Scientist: The target is an NlpE-like protein from Zeaxanthinibacter, possibly a single domain of it: MQQKYSMSPRKISSLLIAGLMILITACREKPMEQQQENAKEFPEANYCFRKIRFHPADSSRQDVLRMSLTVIGDSVVGSYNWLPFEKDARRGILRGIRKDSGLQLTYFFMQEGGYDTADLSVILRDGKAVIEGGEPSLGLSAVLEQVSCLE

The starting minibinder is: MEEKFQEKRYKIMEKFIDILAEYNPDFAEIVRELYELLKRKGKFTEEYFKFFMEILVEKLLIAISSQQ

Computed backbone of the complex, before any changes:
């Protein structure tokens, strides 16, 4: 019930509410946009993708690469995490736009106490996310399988 | 002068992260860790503030909409 933080200036709260209402209204065009929406490579939805690599000599050692995305209109937000077995993870967030040919995203991430950004593209091909971008030495490019977001 | 606006940006960021953590704690934690890292290094710029705020607002809209 603690309203200490909601005691922040009403002006800020009002601007936030107004911004939310504008966004909701912009997404309500139905008949023609629904057909055009279904034809897009990334229709509005939540998407989850995963790639598991195991150590050949020890299948209990697994490196997991996960991406999750939410597409609302042409806006995209998500996360992209590399979770190696017992090593420092790379974790980060994605923000960008949906285009006719896929997604164009800014990836902002951290690893080993540092941070960086990279531009990534994502296309959906045969139930897989094909992720490309960043300097090759960063190892950001990958192909991930689509999985259920209910894990 | 710039420090005064920066303190407001910190307060706004922290409030939104806390709110999002009630709906999507895993995502909020990633944002918090990135934010704290930038803050410690003196690199939390206005451009980063705008970037994070757009993400936080969109994730909150998603969370609120899915609670129907």
């Amino acid at each position: 019930m603690q309203q200490k933080y909601s005691m922040s200036p009403r002006k800020i709260s009002s601007l936030l509410i107004a911004g939310l209402m504008i966004l909701i209204t912009a997404c309500r065009e139905k008949p023609m946009e629904q057909q055009q929406e279904n034809a897009k490579e990334f229709p509005e939805a939540n998407y989850c993708f995963r790639k598991i690599r195991f150590h050949p000599a020890d299948s209990s050692r697994q490196d997991v690469l996960r991406m999750s995305l939410t597409v609302i209109g042409d806006s995209v937000v998500g996360s992209y995490n590399w979770l190696p077995f017992e090593k420092d993870a790379r974790r980060g967030i994605l923000r960008g736009i949906r285009k006719d040919s896929g997604l164009q995203l800014t990836y902002f991430f951290m690893q080993e106490g540092g941070y960086d950004t990279a531009d990534l593209s994502v296309i959906l091909r045969d139930g897989k996310a094909v992720i490309e971008g960043g300097e090759p030495s960063l190892g950001l490019s990958a192909v991930l399988e689509q999985v259920s977001c209910l894990e | 002068m710039e420090e005064k606006f920066q303190e407001k940006r910190y307060k706004i960021m922290e409030k939104f992260i806390d709110i999002l953590a009630e709906y999507n704690p895993d995502f909020a934690e990633i944002v918090r860790e990135l934010y704290e890292l930038l803050k410690r290094k003196g690199k939390f710029t206005e451009e980063y503030f705008k970037f994070f705020m757009e993400i936080l607002v969109e994730k909150l809209l998603i969370a609120i909409s899915s609670q129907q």

Colleague: Every structure and outcome here is a computed prediction, with no lab measurement behind it.

Scientist: Does the binder's L34I variant retain less affinity than the starting design?

Colleague: Yes, it is predicted to retain less. Leu34, in the binder's second helix, nestles against the target's Ile93, Phe108, Phe109 and Met110. With isoleucine, the binder cannot be placed reliably. Both are hydrophobic, so branching nearer the backbone may spoil the fit.

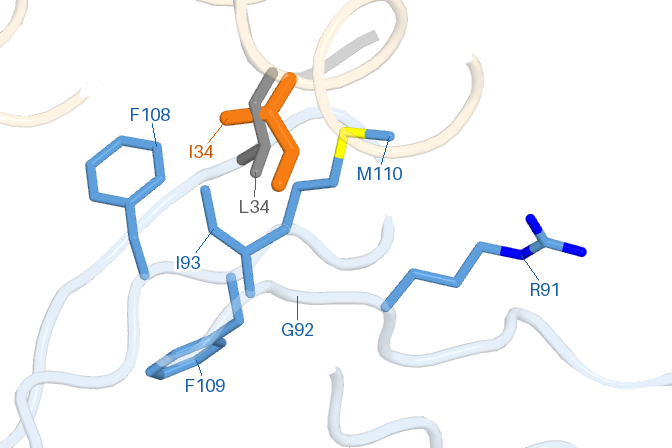
L34I near the target's Ile93, Phe108 and Met110, with the old side chain gray, the new one orange and target residues blue. Each close-up shows one of several predicted models, with close polar atoms joined by dashes; the description keeps to bonds found in a majority of the models.

Scientist: Can you tell me whether K41M damages the interface?

Colleague: Yes, binding likely suffers. Lys41, further along that helix, lies against the target's Tyr115. Methionine keeps a long chain but drops the charge, which may suit that aromatic ring. The variant's pose is uncertain, though.

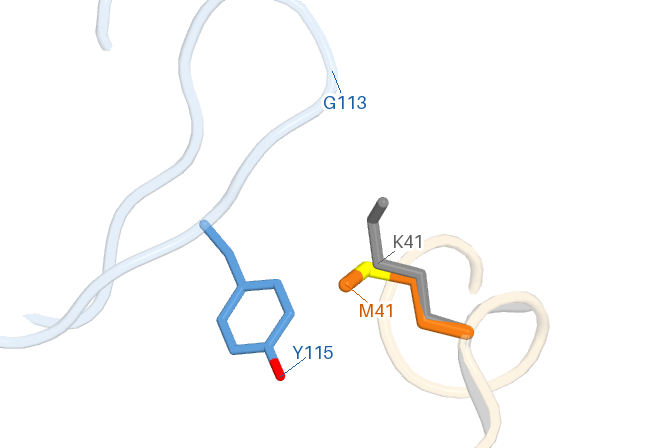
K41M overlaid on the earlier pose, near the target's Gly113 and Tyr115.

Scientist: Tell me what I30Y does to affinity.

Colleague: It lowers predicted affinity sharply. Ile30, in the second helix, rests on the target's Gly92 and Ile93. Glycine lets a helix approach closely, perhaps leaving too little room for tyrosine. No dependable pose emerges to confirm that.

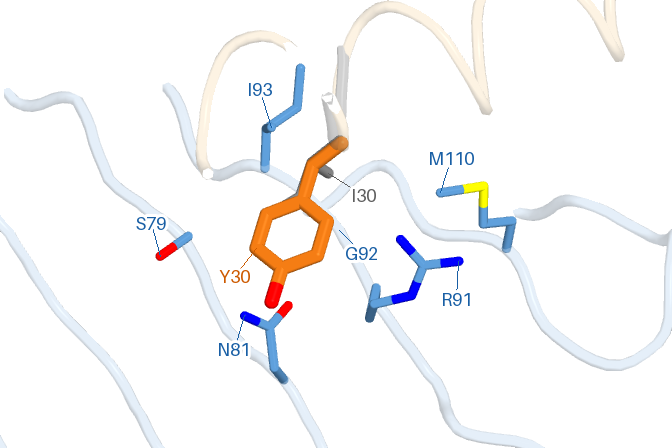
I30Y overlaid on the earlier pose, near the target's Gly92 and Ile93.

Scientist: Does F51Y together with I62T enhance binding?

Colleague: No, the pair reduces predicted binding. In the binder's third helix, Phe51 meets the target's Ile93, Arg95, Thr106 and Phe108, while Ile62 meets its Thr70 and Ile72. Both substitutions bring a hydroxyl to a nonpolar contact. That could be costly, but the pose is unresolved and either might be responsible.

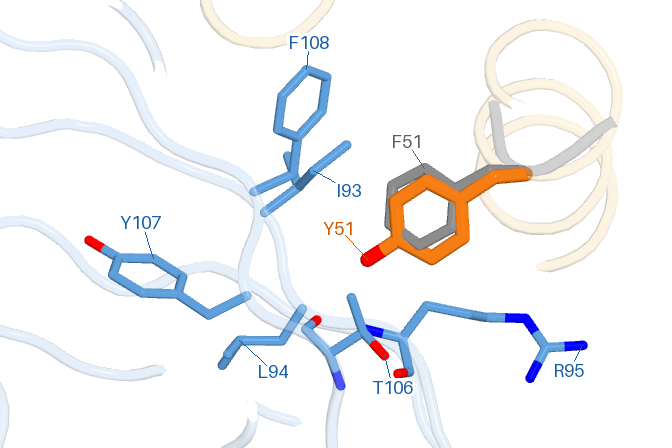
F51Y overlaid on the earlier pose, near the target's Ile93, Arg95, Thr106 and Phe108.

Scientist: Does E33Y retain less affinity than the working design?

Colleague: Yes, less is predicted. Glu33, in the second helix, forms a salt bridge with the target's Arg91 and touches its Met110. The variant has no trustworthy pose, but tyrosine lacks the negative charge, a plausible reason for the decline.

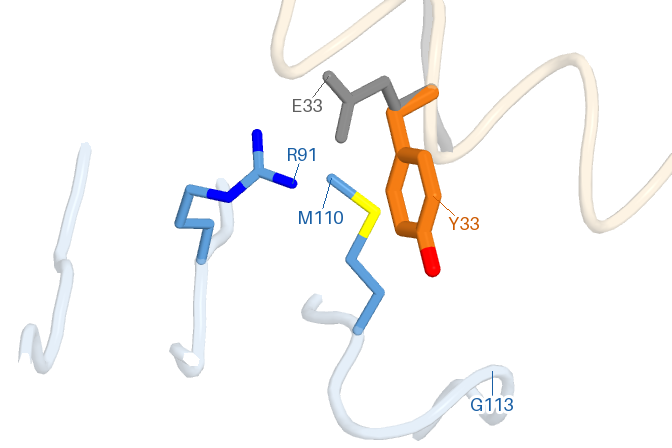
E33Y overlaid on the earlier pose, near the target's Arg91 and Met110.

Scientist: Would E33I with L34M damage the interface?

Colleague: Yes, binding likely suffers badly, and the binder's placement becomes unclear. Isoleucine cannot pair with the target's Arg91, and flexible methionine may fill Leu34's site less snugly. This trial cannot apportion the loss between them.

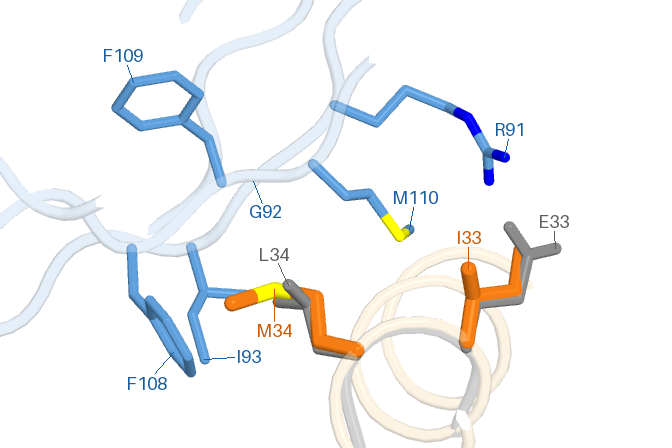
E33I and L34M overlaid on the earlier pose, near the target's Arg91, Ile93, Phe108 and Met110.

Scientist: What does E58T do to affinity?

Colleague: It raises predicted affinity, and the variant becomes the working design. Glu58, in the third helix, touches the target's Val77 and forms a salt bridge with its Arg95. Threonine keeps only the Val77 contact. A compact, methyl-bearing side chain may suit valine better, and the binder's Glu54 already offers Arg95 a charged partner.

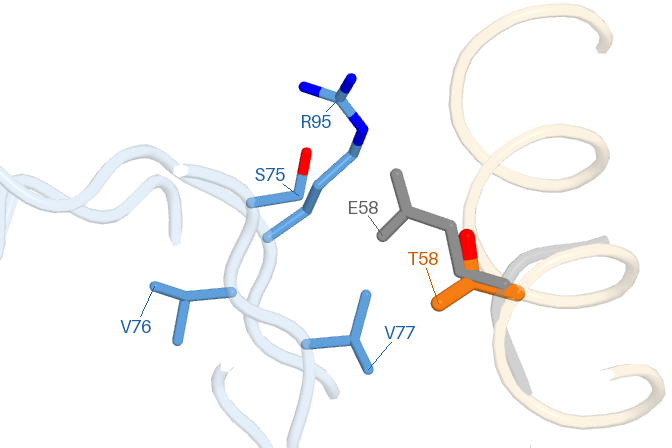
E58T near the target's Val77 and Arg95.

Scientist: Does E2S enhance binding?

Colleague: No, predicted binding is essentially unaltered, so Glu2 stays. This position in the first helix makes no persistent contact with the target as either residue.

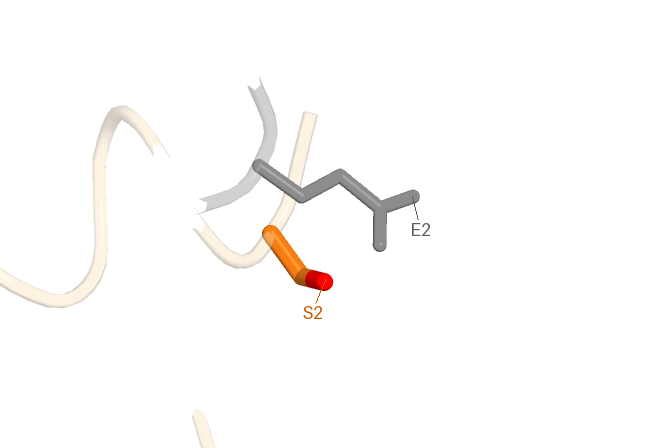
E2S with the old binder overlaid on the new pose and no target residue close enough to draw.

Scientist: Does Y48I retain less affinity than the working design?

Colleague: No, it is predicted to hold much more, and it carries forward alongside E58T. Tyr48, in the third helix, leans on the target's Phe108, and so does isoleucine. A smaller, wholly nonpolar side chain may settle better there, but the unchanged partner doesn't explain so large a gain.

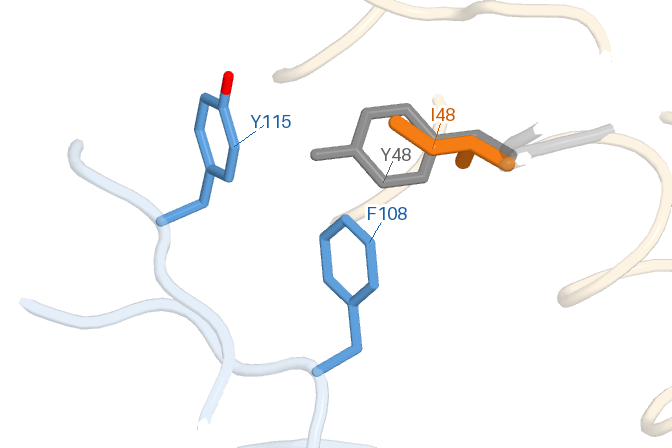
Y48I near the target's Phe108 and Tyr115.

Scientist: Can you say whether F27H damages the interface?

Colleague: Yes, binding likely suffers severely. Phe27, in the second helix, covers the target's Gly78, Ser79 and Ile93. Histidine leaves the pose in doubt. Its smaller, more polar ring may cover that stretch of strand poorly.

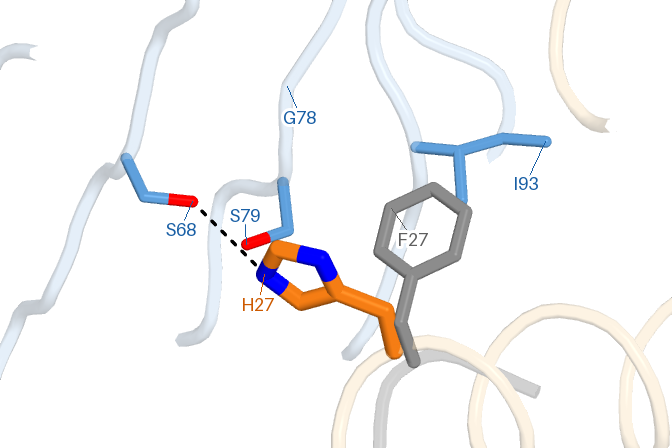
F27H near the target's Gly78, Ser79 and Ile93.

Scientist: Tell me what L34I does in the current working design.

Colleague: It lowers predicted affinity steeply. Leucine still contacts the target's Ile93, Phe108, Phe109 and Met110, and isoleucine again gives no reliable placement. Seeing a loss in both backgrounds suggests that this site needs leucine's particular shape.

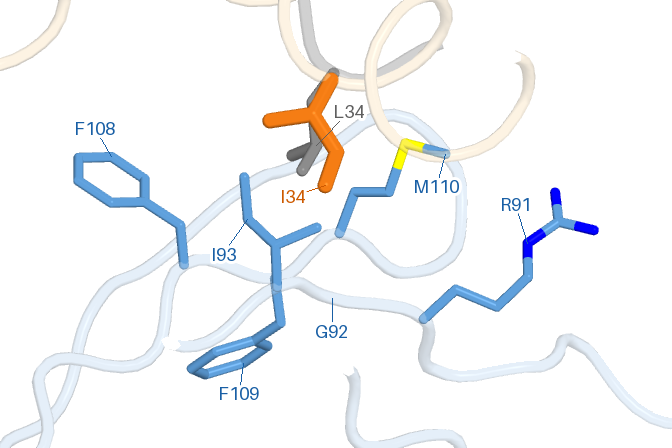
L34I near the target's Ile93, Phe108, Phe109 and Met110.

Scientist: Does L37G enhance binding?

Colleague: No, it greatly reduces predicted binding. Leu37, in the second helix, lies across the target's Gly113 and Gly114. Glycine loses both contacts and only grazes the target's Tyr115. Removing the side chain probably leaves a gap and may also loosen the helix.

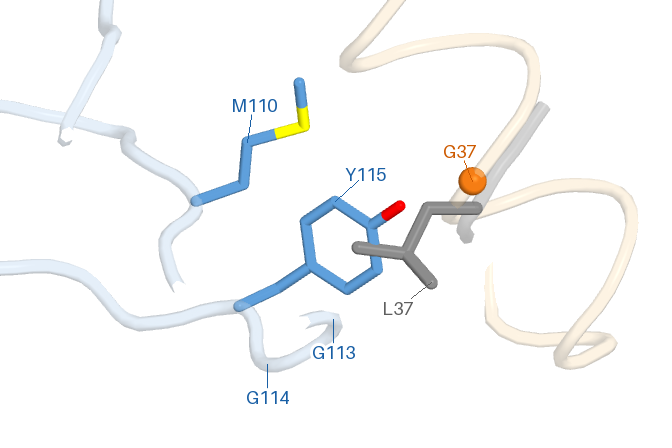
L37G near the target's Gly113, Gly114 and Tyr115.

Scientist: Does F51V with I62Q retain less affinity?

Colleague: Yes, far less is predicted, with no well-defined pose. Valine is probably too small to span the target's Ile93, Arg95, Thr106 and Phe108 as Phe51 does. Glutamine replaces Ile62 with a polar group beside the target's Thr70 and Ile72. These positions again change together, so their effects cannot be separated.

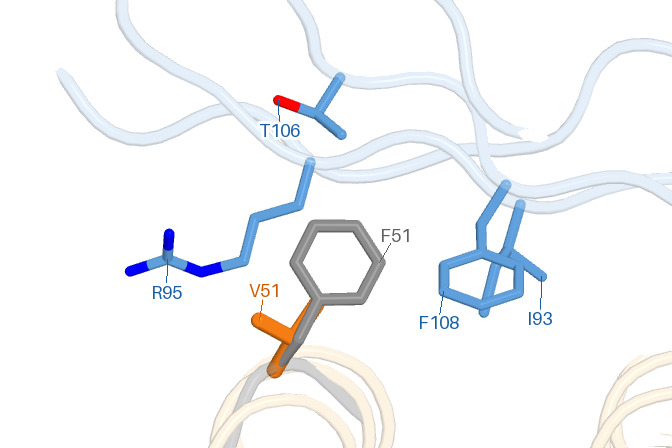
F51V overlaid on the earlier pose, near the target's Ile93, Arg95, Thr106 and Phe108.

Scientist: Would F5T damage the interface?

Colleague: No, binding likely holds about level, and Phe5 is kept. Neither residue at this first-helix position engages the target consistently, which may be why losing the ring matters so little.

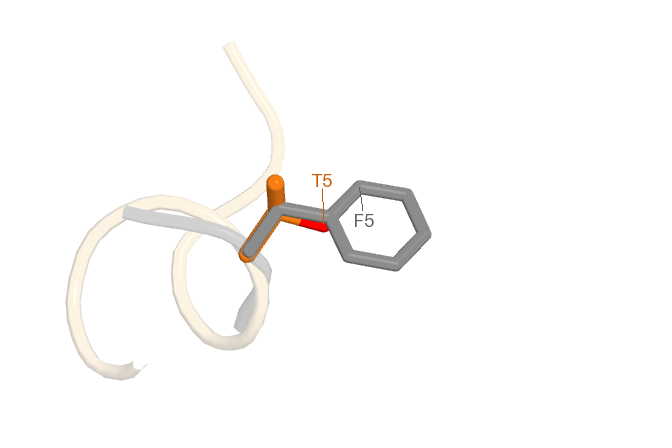
F5T with the old binder overlaid on the new pose and no target residue close enough to draw.

Scientist: What does F27L do to affinity?

Colleague: It lowers predicted affinity substantially. Leucine loses Phe27's contact with the target's Gly78 and only brushes its Ser79 and Ile93. The binder's Val31 also loses touch with Ile93. Taken with histidine, this suggests that the site wants a ring both broad and nonpolar.

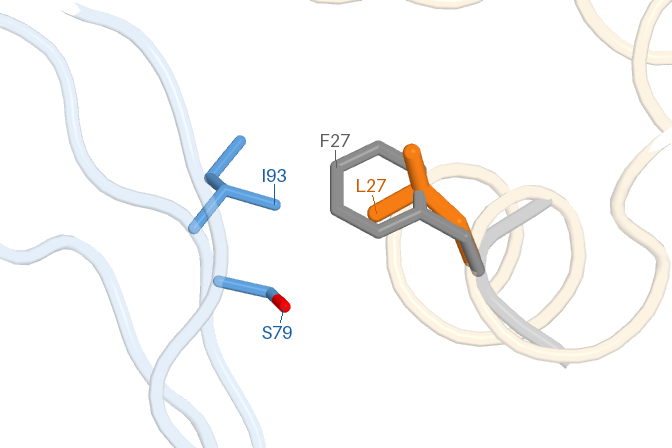
F27L with the old binder overlaid on the new pose, near the target's Ser79 and Ile93.

Scientist: Does E54D with S66Q enhance binding?

Colleague: Yes, predicted binding improves, and both third-helix substitutions are kept. Asp54 preserves Glu54's salt bridge to the target's Arg95, though it no longer lies along that side chain. Gln66 just reaches the target's Asn46, where Ser66 had no lasting contact. Meanwhile, the binder's Thr58 gains a hydrogen bond to Arg95, and its Phe51 loses contact with the target's Ile93. The arrangement around Arg95 may be more favorable, but neither substitution can be credited alone.

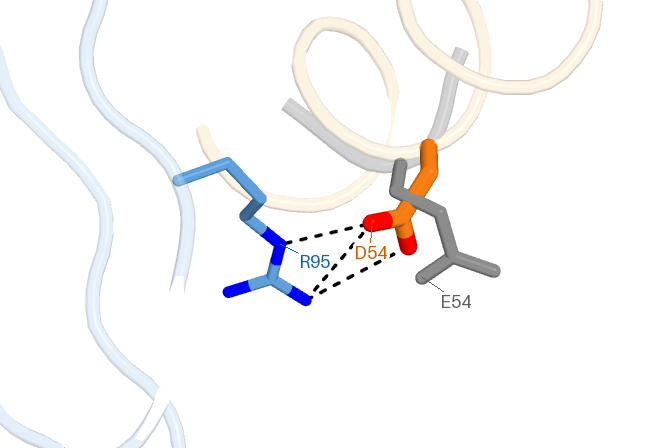
E54D beside the target's Arg95.

Scientist: Which design is best overall?

Colleague: The one combining Y48I, E54D, T58 from E58T, and S66Q. It has a confidently modelled interface and is predicted to bind far better than the start: MEEKFQEKRYKIMEKFIDILAEYNPDFAEIVRELYELLKRKGKFTEEIFKFFMDILVTKLLIAISQQQ

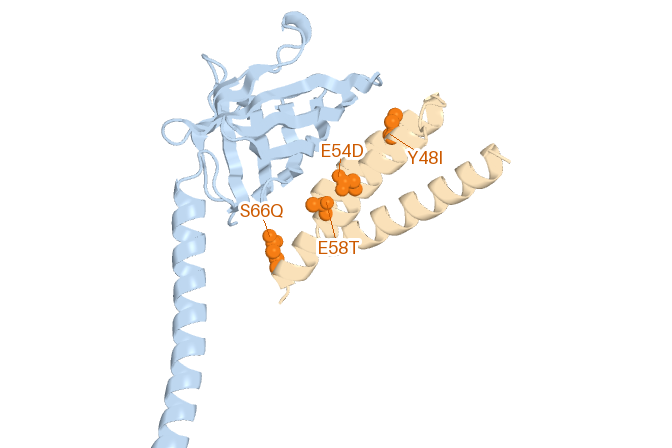
The final complex, with the target pale blue, the binder pale orange and side chains that differ from the start as orange spheres.

Scientist: What does this target want from a binder?

Colleague: The predictions favor closely fitted nonpolar side chains from the second and third helices. On the binder, that means Phe27 over the target's Gly78 and Ser79, Ile30 against its Gly92, Leu34 among its Ile93, Phe108 and Met110, and Leu37 across its Gly113 and Gly114. Isoleucine is strongly preferred to tyrosine at binder position 48, beside the target's Phe108. Phe51 and Ile62 look worth keeping, although they were only changed together.

For polar partners, they favor Glu33 at the target's Arg91, Lys41 at its Tyr115, and an acid at position 54 with Thr58 around its Arg95. Binder positions 2 and 5 appear tolerant. They argue against crowding position 30, shrinking 27 or 37, reshaping 34, and removing the charge at 33 or 41.